# Reading an Antibody Interface with a DUF3310 Protein

Let's begin with a tryptophan. It sits on a helix of our target, a DUF3310 domain-containing protein, at a site that mixes oily side chains with lysines and arginines.

Here is the target: MTDNVNHPDHYTQAGIECIDAISAATINKHGIQSVCVANVIKYLWRYEKKNGLEDVKKARWYLERLVLELEAKNAFS

And here is our starting antibody Fv: VH: QVQLVQSGAEVKKPGASVKVSCKAFGYTFTDDYMHWVRQAPGQGLEWVGWIDPDLGLANYAQKFQGRVTMTRDTSISTAYMELSRLRSDDTAVYYCARPYYFQLDLGIWGQGTMVTVSS VL: DIQMTQSPSSVSASVGDRVTIACRASESISNDLNWYQQRPGKAPQLLIYAADKLESGVPSRFSGSGSGTDFTLTINSLQPEDFATYYCQQEYSLPFTFGGGTKLEIK

In silico complex, binder last:
Amino acid sequence: MTDNVNHPDHYTQAGIECIDAISAATINKHGIQSVCVANVIKYLWRYEKKNGLEDVKKARWYLERLVLELEAKNAFS
Amino acid sequence: QVQLVQSGAEVKKPGASVKVSCKAFGYTFTDDYMHWVRQAPGQGLEWVGWIDPDLGLANYAQKFQGRVTMTRDTSISTAYMELSRLRSDDTAVYYCARPYYFQLDLGIWGQGTMVTVSS
Amino acid sequence: DIQMTQSPSSVSASVGDRVTIACRASESISNDLNWYQQRPGKAPQLLIYAADKLESGVPSRFSGSGSGTDFTLTINSLQPEDFATYYCQQEYSLPFTFGGGTKLEIK
């Protein structure tokens, strides 16, 4: 059984806000990679309540940018 | 046309705070990060941080962590940078800038806001 | 922090000259490097992004090259409006540090 003093269970079980998901996914990323991951998450999180297909296309653009960035960094390894 | 217009010059005493505004025109304010860069008189450029105006999420250079706060008001397309516990070496022109290509480039710059910290 | 070292700190040249400015990163930054021009009393302006890509409207006499740690900005056939200070900046990792600048002066 878990005491609610330090970490209320409903925040752990109630789901994650967009900012929390971004923080977790980018914790060890820097520069362009972090920006790409953050924006992919942001646009996929909100498309149904915001711009629909246009937001999904924005997410795709950032994902494609991330692919290019990773390909470029592999060329320098 | 795309333009960033900053608030006017400020003169402050050590220990005070300053809040510089940057109003965006000609584009969707929430689509692009807003960066802040400063330049001490006769010196080079120093990156302060950015804010994603859509989420209100900011990242600061470690040097400014604990003294700088970046916020925005999306209803008036305006970004803010507040710097507290001012010192004489905070005297600089403070620029806002937005990206043109990749969220990290500084493609379009405001005119700058001179902040002078003197006793 | 990634340190960006520019050289020379200043250069004196004549209209029509070819000028090369160097920027060195303290660790590999891939091609995550931008160049800015700042005329006296003005905000900086983006010249080159991703090491070698010209910003729209920048004259073709400007070019960038390099990857990893060593980068150059080249100005072919220097014009009067090119006398300014030039900065490189890495955007590979936080904080996004600038070089110390290179002041290009008329001879």

That tryptophan is target Trp61, and heavy Phe102 rests against it. Antibody residues are labelled heavy or light and numbered sequentially along each chain. Every structure and binding effect here is computed and would need testing at the bench. Each variant builds on the reference, our best design so far.

## 1. Heavy Asp31Gln and Asp52His

Heavy Asp31, in CDR-H1, forms a salt bridge with target Lys58, and heavy Asp52, in CDR-H2, forms one with target Lys42. They become glutamine and histidine.

This variant is predicted to bind far worse, and no reliable pose emerges. Losing two charge pairs is the likely cost, though we cannot separate the mutations. Both aspartates stay.

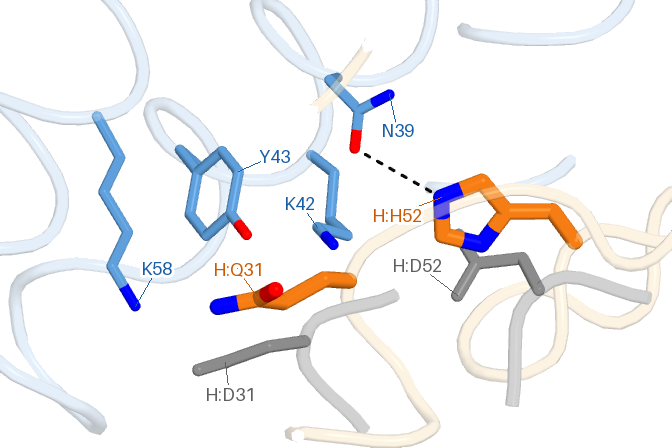
Heavy Asp31Gln and Asp52His, old side chains gray and new ones orange, with target Asn39, Lys42, Tyr43 and Lys58 in blue. The close-ups each come from a single predicted structure, whose polar contacts are dashed; only those that persist from model to model count as bonds in the text.

## 2. Light Ser93Asp

Light Ser93, in CDR-L3, only grazes target His30 and Gly31.

With Ser93Asp, predicted binding comes out stronger, giving us a new reference. The aspartate lies against target Ile32 and hydrogen-bonds to its backbone, plausibly anchoring the loop. The pose also shifts: heavy Gln103 and Leu104 reach target Trp61, while some contacts disappear, including heavy Gln103's hydrogen bond to target Tyr62.

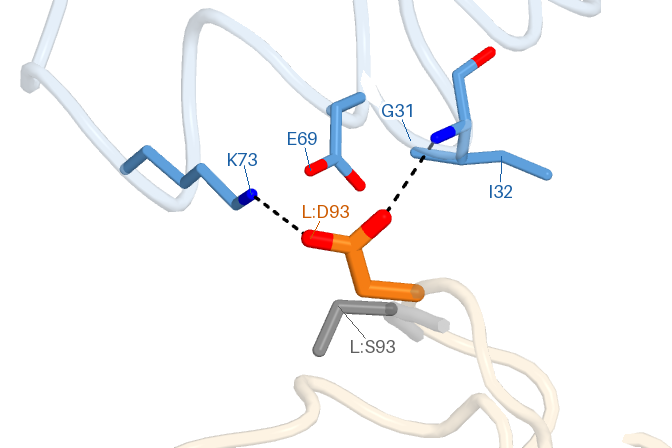
Light Ser93Asp, with the old binder overlaid on the new pose, beside target Gly31, Ile32, Glu69 and Lys73.

## 3. Heavy Gln103His

Heavy Gln103, in CDR-H3, now leans on target Trp61.

Under Gln103His, modelled binding is severely impaired, and we keep glutamine. There is no trustworthy pose to inspect, but perhaps a rigid, polar ring cannot satisfy its hydrogen-bonding needs here.

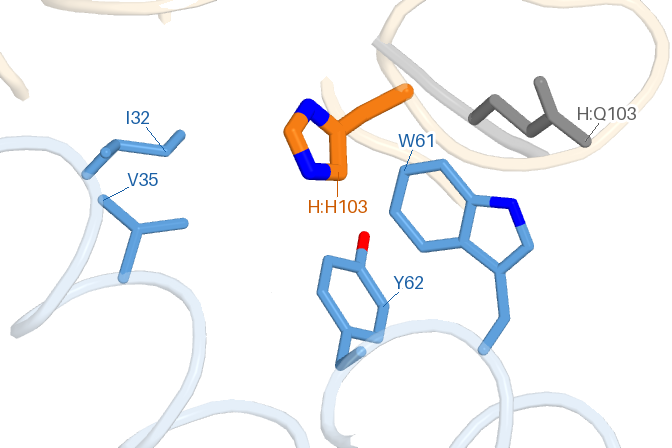
Heavy Gln103His with target Ile32, Val35, Trp61 and Tyr62.

## 4. Heavy Asp54Glu

Heavy Asp54, in CDR-H2, makes salt bridges with target Lys42, Arg46 and Lys50, and touches and hydrogen-bonds to target Tyr11.

For Asp54Glu we compute much weaker binding, with no dependable placement of the antibody. Glutamate keeps the charge and adds one methylene, so this basic cluster probably demands a particular reach. Aspartate stays.

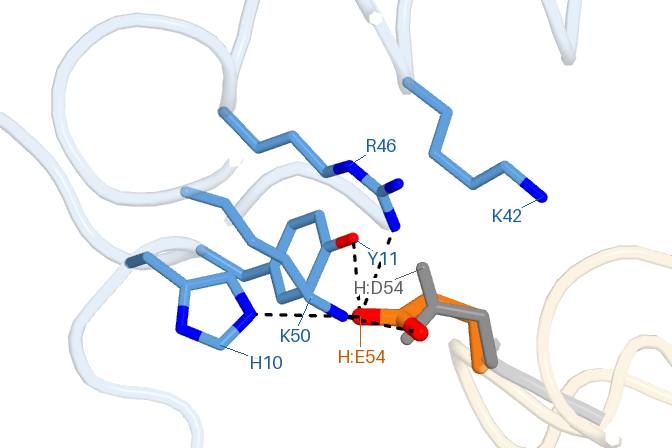
Heavy Asp54Glu with target Tyr11, Lys42, Arg46 and Lys50.

## 5. Heavy Asp52Ser and Leu104His

Heavy Asp52 pairs with target Lys42, while heavy Leu104, in CDR-H3, nestles against target Trp61 and Tyr62. They become serine and histidine.

This variant is expected to bind far worse, and its pose is uncertain. Removing a salt bridge could hurt, as could putting a polar ring into oily packing. Neither mutation goes forward.

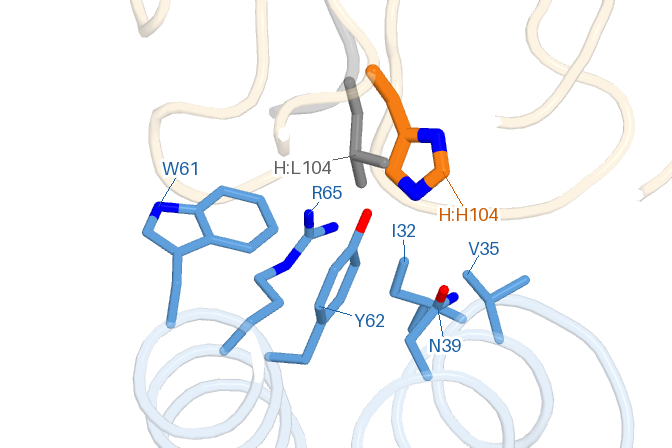
Heavy Leu104His with target Ile32, Val35, Trp61 and Tyr62.

## 6. Heavy Gln103Phe

We return to heavy Gln103, still against target Trp61.

With Gln103Phe, computed binding comes out stronger, and this becomes the reference. The ring contacts target Ile32, Val35, Trp61 and Tyr62. Nearby, heavy Tyr101 gains target Trp61, and heavy Phe102 picks up target Tyr62 as heavy Leu104 releases it. Remember how histidine fared: the contrast suggests that this patch rewards hydrophobicity more than ring shape.

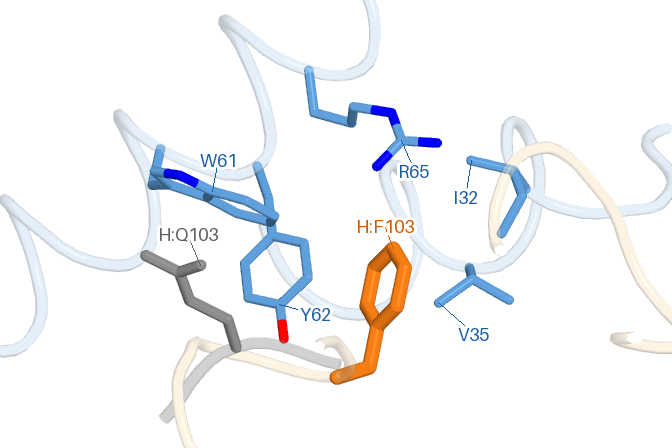
Heavy Gln103Phe, with the old binder overlaid on the new pose, among target Ile32, Val35, Trp61 and Tyr62.

## 7. Heavy Tyr101Trp

Heavy Tyr101, in CDR-H3, both touches and hydrogen-bonds to target Trp61.

Under Tyr101Trp, predicted binding is essentially preserved. The new ring keeps the packing but loses the hydrogen bond, and light Asp93 loses its bond to the target backbone. Perhaps the larger surface compensates. We retain tyrosine.

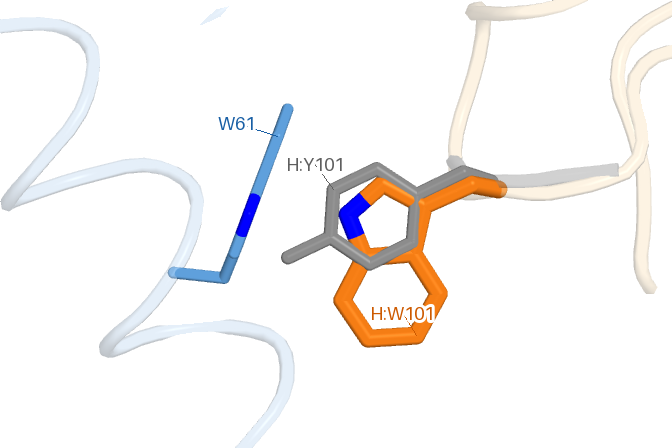
Heavy Tyr101Trp beside target Trp61.

## 8. Heavy Phe102Leu and light Phe96Asp

Heavy Phe102, in CDR-H3, contacts target Lys58, Trp61 and Tyr62, and light Phe96, in CDR-L3, meets target Ile32. They become leucine and aspartate.

For this pair we compute weaker binding, so the reference stands. The leucine keeps the same partners, but the new aspartate finds no lasting contact, and light Asp93 ends up near the like-charged target Glu69. That casts suspicion on the light mutation, although it is not tested alone.

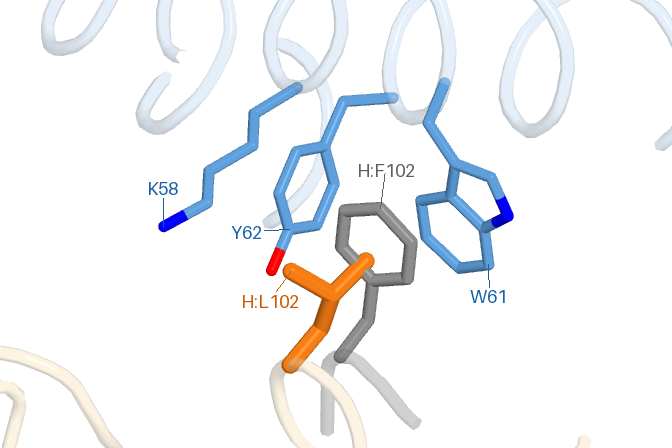
Heavy Phe102Leu with target Lys58, Trp61 and Tyr62.

## 9. Heavy Asp31Glu and Leu55Tyr

Heavy Asp31 now just brushes target Lys58, and heavy Leu55, in CDR-H2, lies along target Lys42. Both grow, to glutamate and tyrosine.

This variant is modelled to bind far worse, and we drop it. The tyrosine touches target Cys18, Ile19 and Lys42 and hydrogen-bonds to the Ile19 backbone, while the glutamate approaches target Glu54. Charge repulsion or the tyrosine's bulk may outweigh those added contacts.

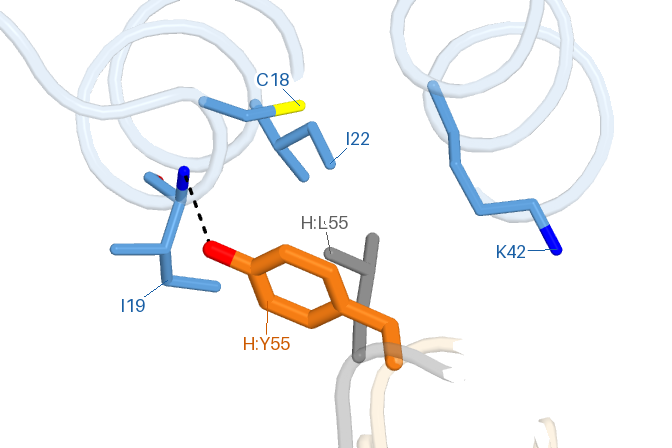
Heavy Leu55Tyr with target Cys18, Ile19, Ile22 and Lys42.

## 10. Heavy Phe102Pro

Heavy Phe102 still sits against target Lys58, Trp61 and Tyr62.

With Phe102Pro, predicted binding comes out far weaker than for the reference, which we keep. No convincing pose appears. Proline restricts the backbone and removes its amide hydrogen, so it may distort CDR-H3.

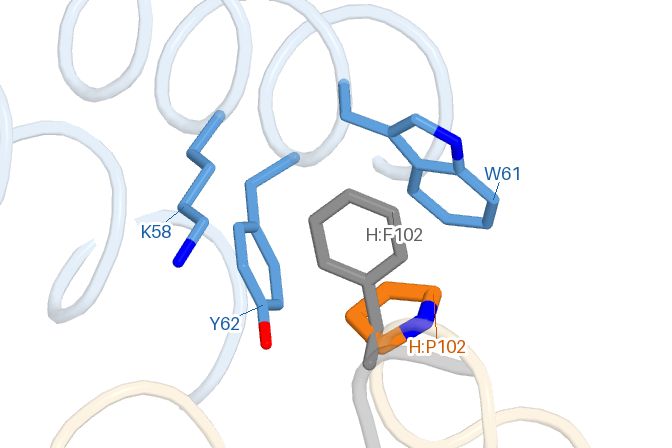
Heavy Phe102Pro with target Lys58, Trp61 and Tyr62.

## 11. Heavy Phe102Asp and light Tyr92His

The same heavy Phe102 now becomes aspartate. Light Tyr92, in CDR-L3, which only skims target Ile32, Arg65, Glu69 and Ala72, becomes histidine.

Under these mutations, modelled binding is improved, and both enter the reference. Heavy Asp102 retains only target Trp61, and light His92 makes a backbone hydrogen bond with target Arg65. Elsewhere, heavy Asp54 regains a salt bridge to target Lys50 and light Leu94 reaches target Val35, while heavy Tyr101 leaves target Trp61 and heavy Phe103 leaves target Ile32. Extra negative charge may suit this basic site, but either mutation could drive the gain.

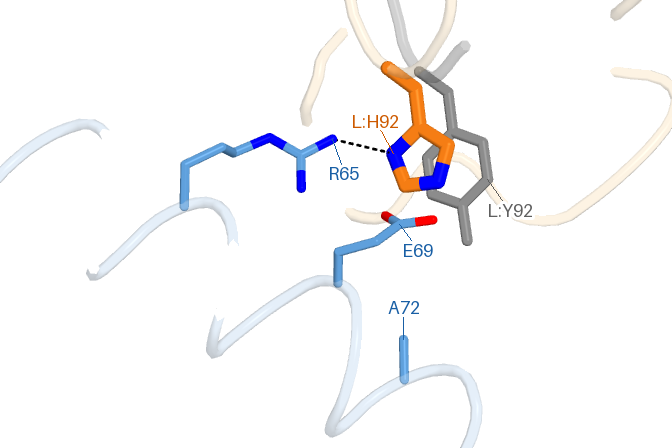
Light Tyr92His with target Arg65, Glu69 and Ala72.

## 12. Heavy Tyr101Trp

We meet this mutation again, now with heavy Tyr101 making no consistent target contact.

This time we compute much weaker binding, so tyrosine stays. The tryptophan finds no stable partner either, and light Leu94 loses target Gly31. These contacts hardly explain so large a drop. Notice, though, that a mutation tolerated in one background can be costly in another.

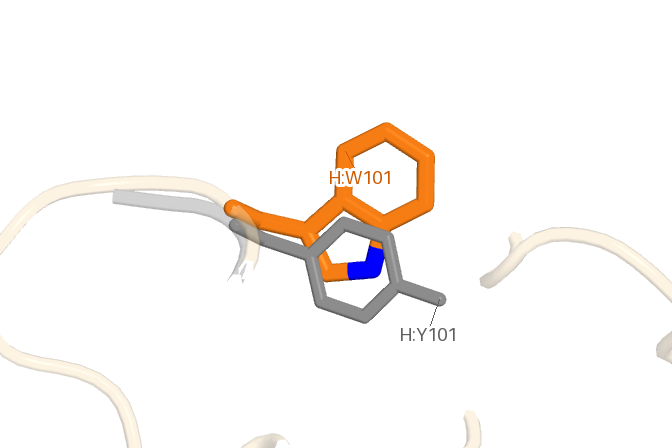
Heavy Tyr101Trp, with no target residue near enough to draw.

## 13. Heavy Leu57Ile

Heavy Leu57, in CDR-H2, rests on target Ile19.

The Leu57Ile variant is predicted to bind about the same. Isoleucine keeps that contact and adds target Ile22, but the two isomers probably bury similar oily surface. We keep leucine.

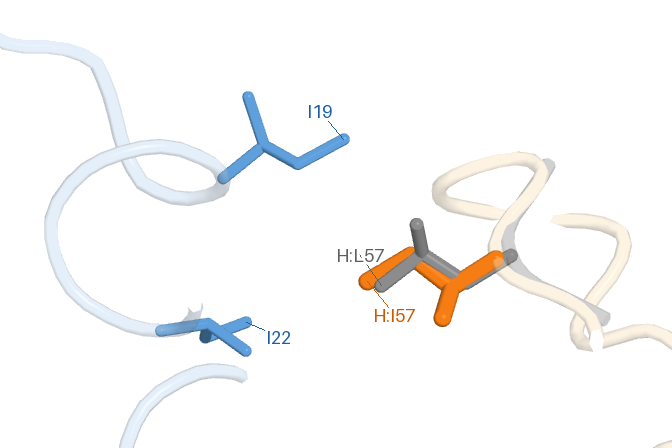
Heavy Leu57Ile with target Ile19 and Ile22.

## 14. Light Asp93Asn

Light Asp93 holds target Ile32 through packing and a hydrogen bond to its backbone.

With Asp93Asn, computed binding comes out about equal, and aspartate remains. Asparagine makes both contacts too, suggesting that the earlier gain over serine owes more to shape and hydrogen bonding than to charge.

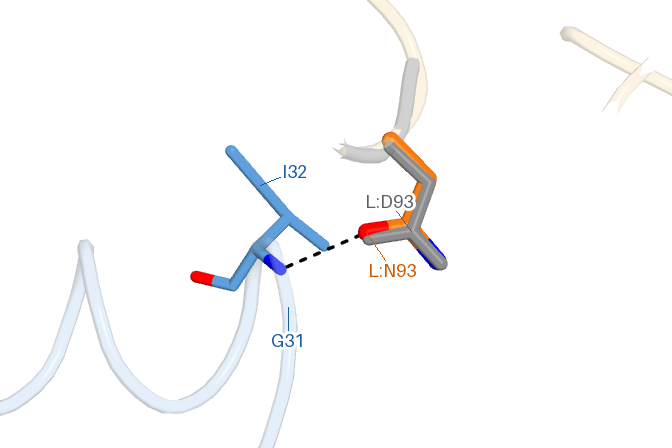
Light Asp93Asn with target Gly31 and Ile32.

## 15. Heavy Phe103Leu

Heavy Phe103 now presses against target Lys58, Trp61 and Tyr62.

Under Phe103Leu, predicted binding is roughly preserved, leaving the reference unchanged. Leucine meets the same residues, and heavy Asp31 gains a hydrogen bond to target Asn51. Apparently a sizeable nonpolar side chain can serve here without being aromatic.

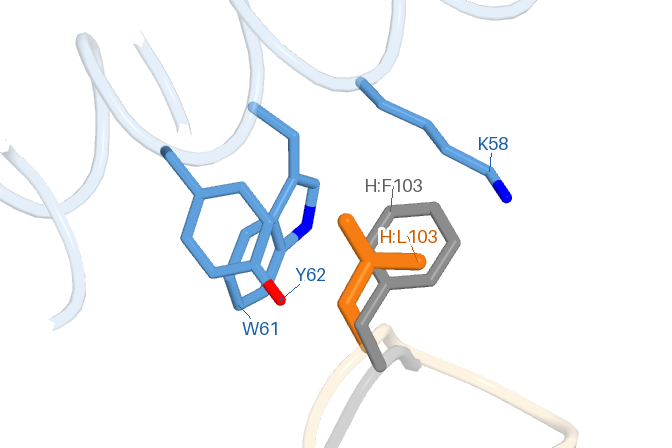
Heavy Phe103Leu with target Lys58, Trp61 and Tyr62.

## What this target wants

Our best design is variant 11, predicted to bind far better than the start. It carries heavy Phe102Asp and Gln103Phe, with light Tyr92His and Ser93Asp.

Here is its sequence: VH: QVQLVQSGAEVKKPGASVKVSCKAFGYTFTDDYMHWVRQAPGQGLEWVGWIDPDLGLANYAQKFQGRVTMTRDTSISTAYMELSRLRSDDTAVYYCARPYYDFLDLGIWGQGTMVTVSS VL: DIQMTQSPSSVSASVGDRVTIACRASESISNDLNWYQQRPGKAPQLLIYAADKLESGVPSRFSGSGSGTDFTLTINSLQPEDFATYYCQQEHDLPFTFGGGTKLEIK

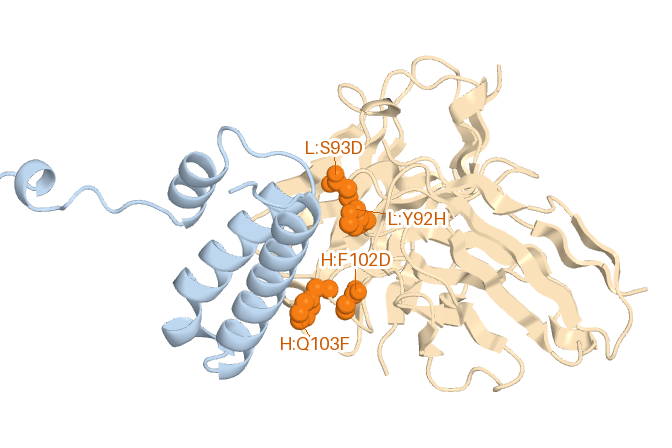
The whole final complex, target pale blue and binder pale orange, with side chains that differ from the start as orange spheres.

So what do the predictions favor? First, short acidic side chains at heavy 52 and 54, facing the target's cluster of Lys42, Arg46 and Lys50. Second, phenylalanine or leucine at heavy 103, against target Trp61 and Tyr62, with heavy Leu104 alongside. Third, aspartate or asparagine at light 93, to hydrogen-bond to the backbone of target Ile32. Around these, heavy Trp50 and light Leu94 cover target Val35, and either leucine or isoleucine at heavy 57 suits target Ile19.

The predictions argue against lengthening heavy Asp54, histidine at heavy 103, proline at heavy 102 and, in the final background, tryptophan at heavy 101. More tentatively, since the evidence comes from paired mutations, they discourage replacing heavy Asp31 or Asp52, enlarging heavy Leu55, or making heavy Leu104 or light Phe96 polar.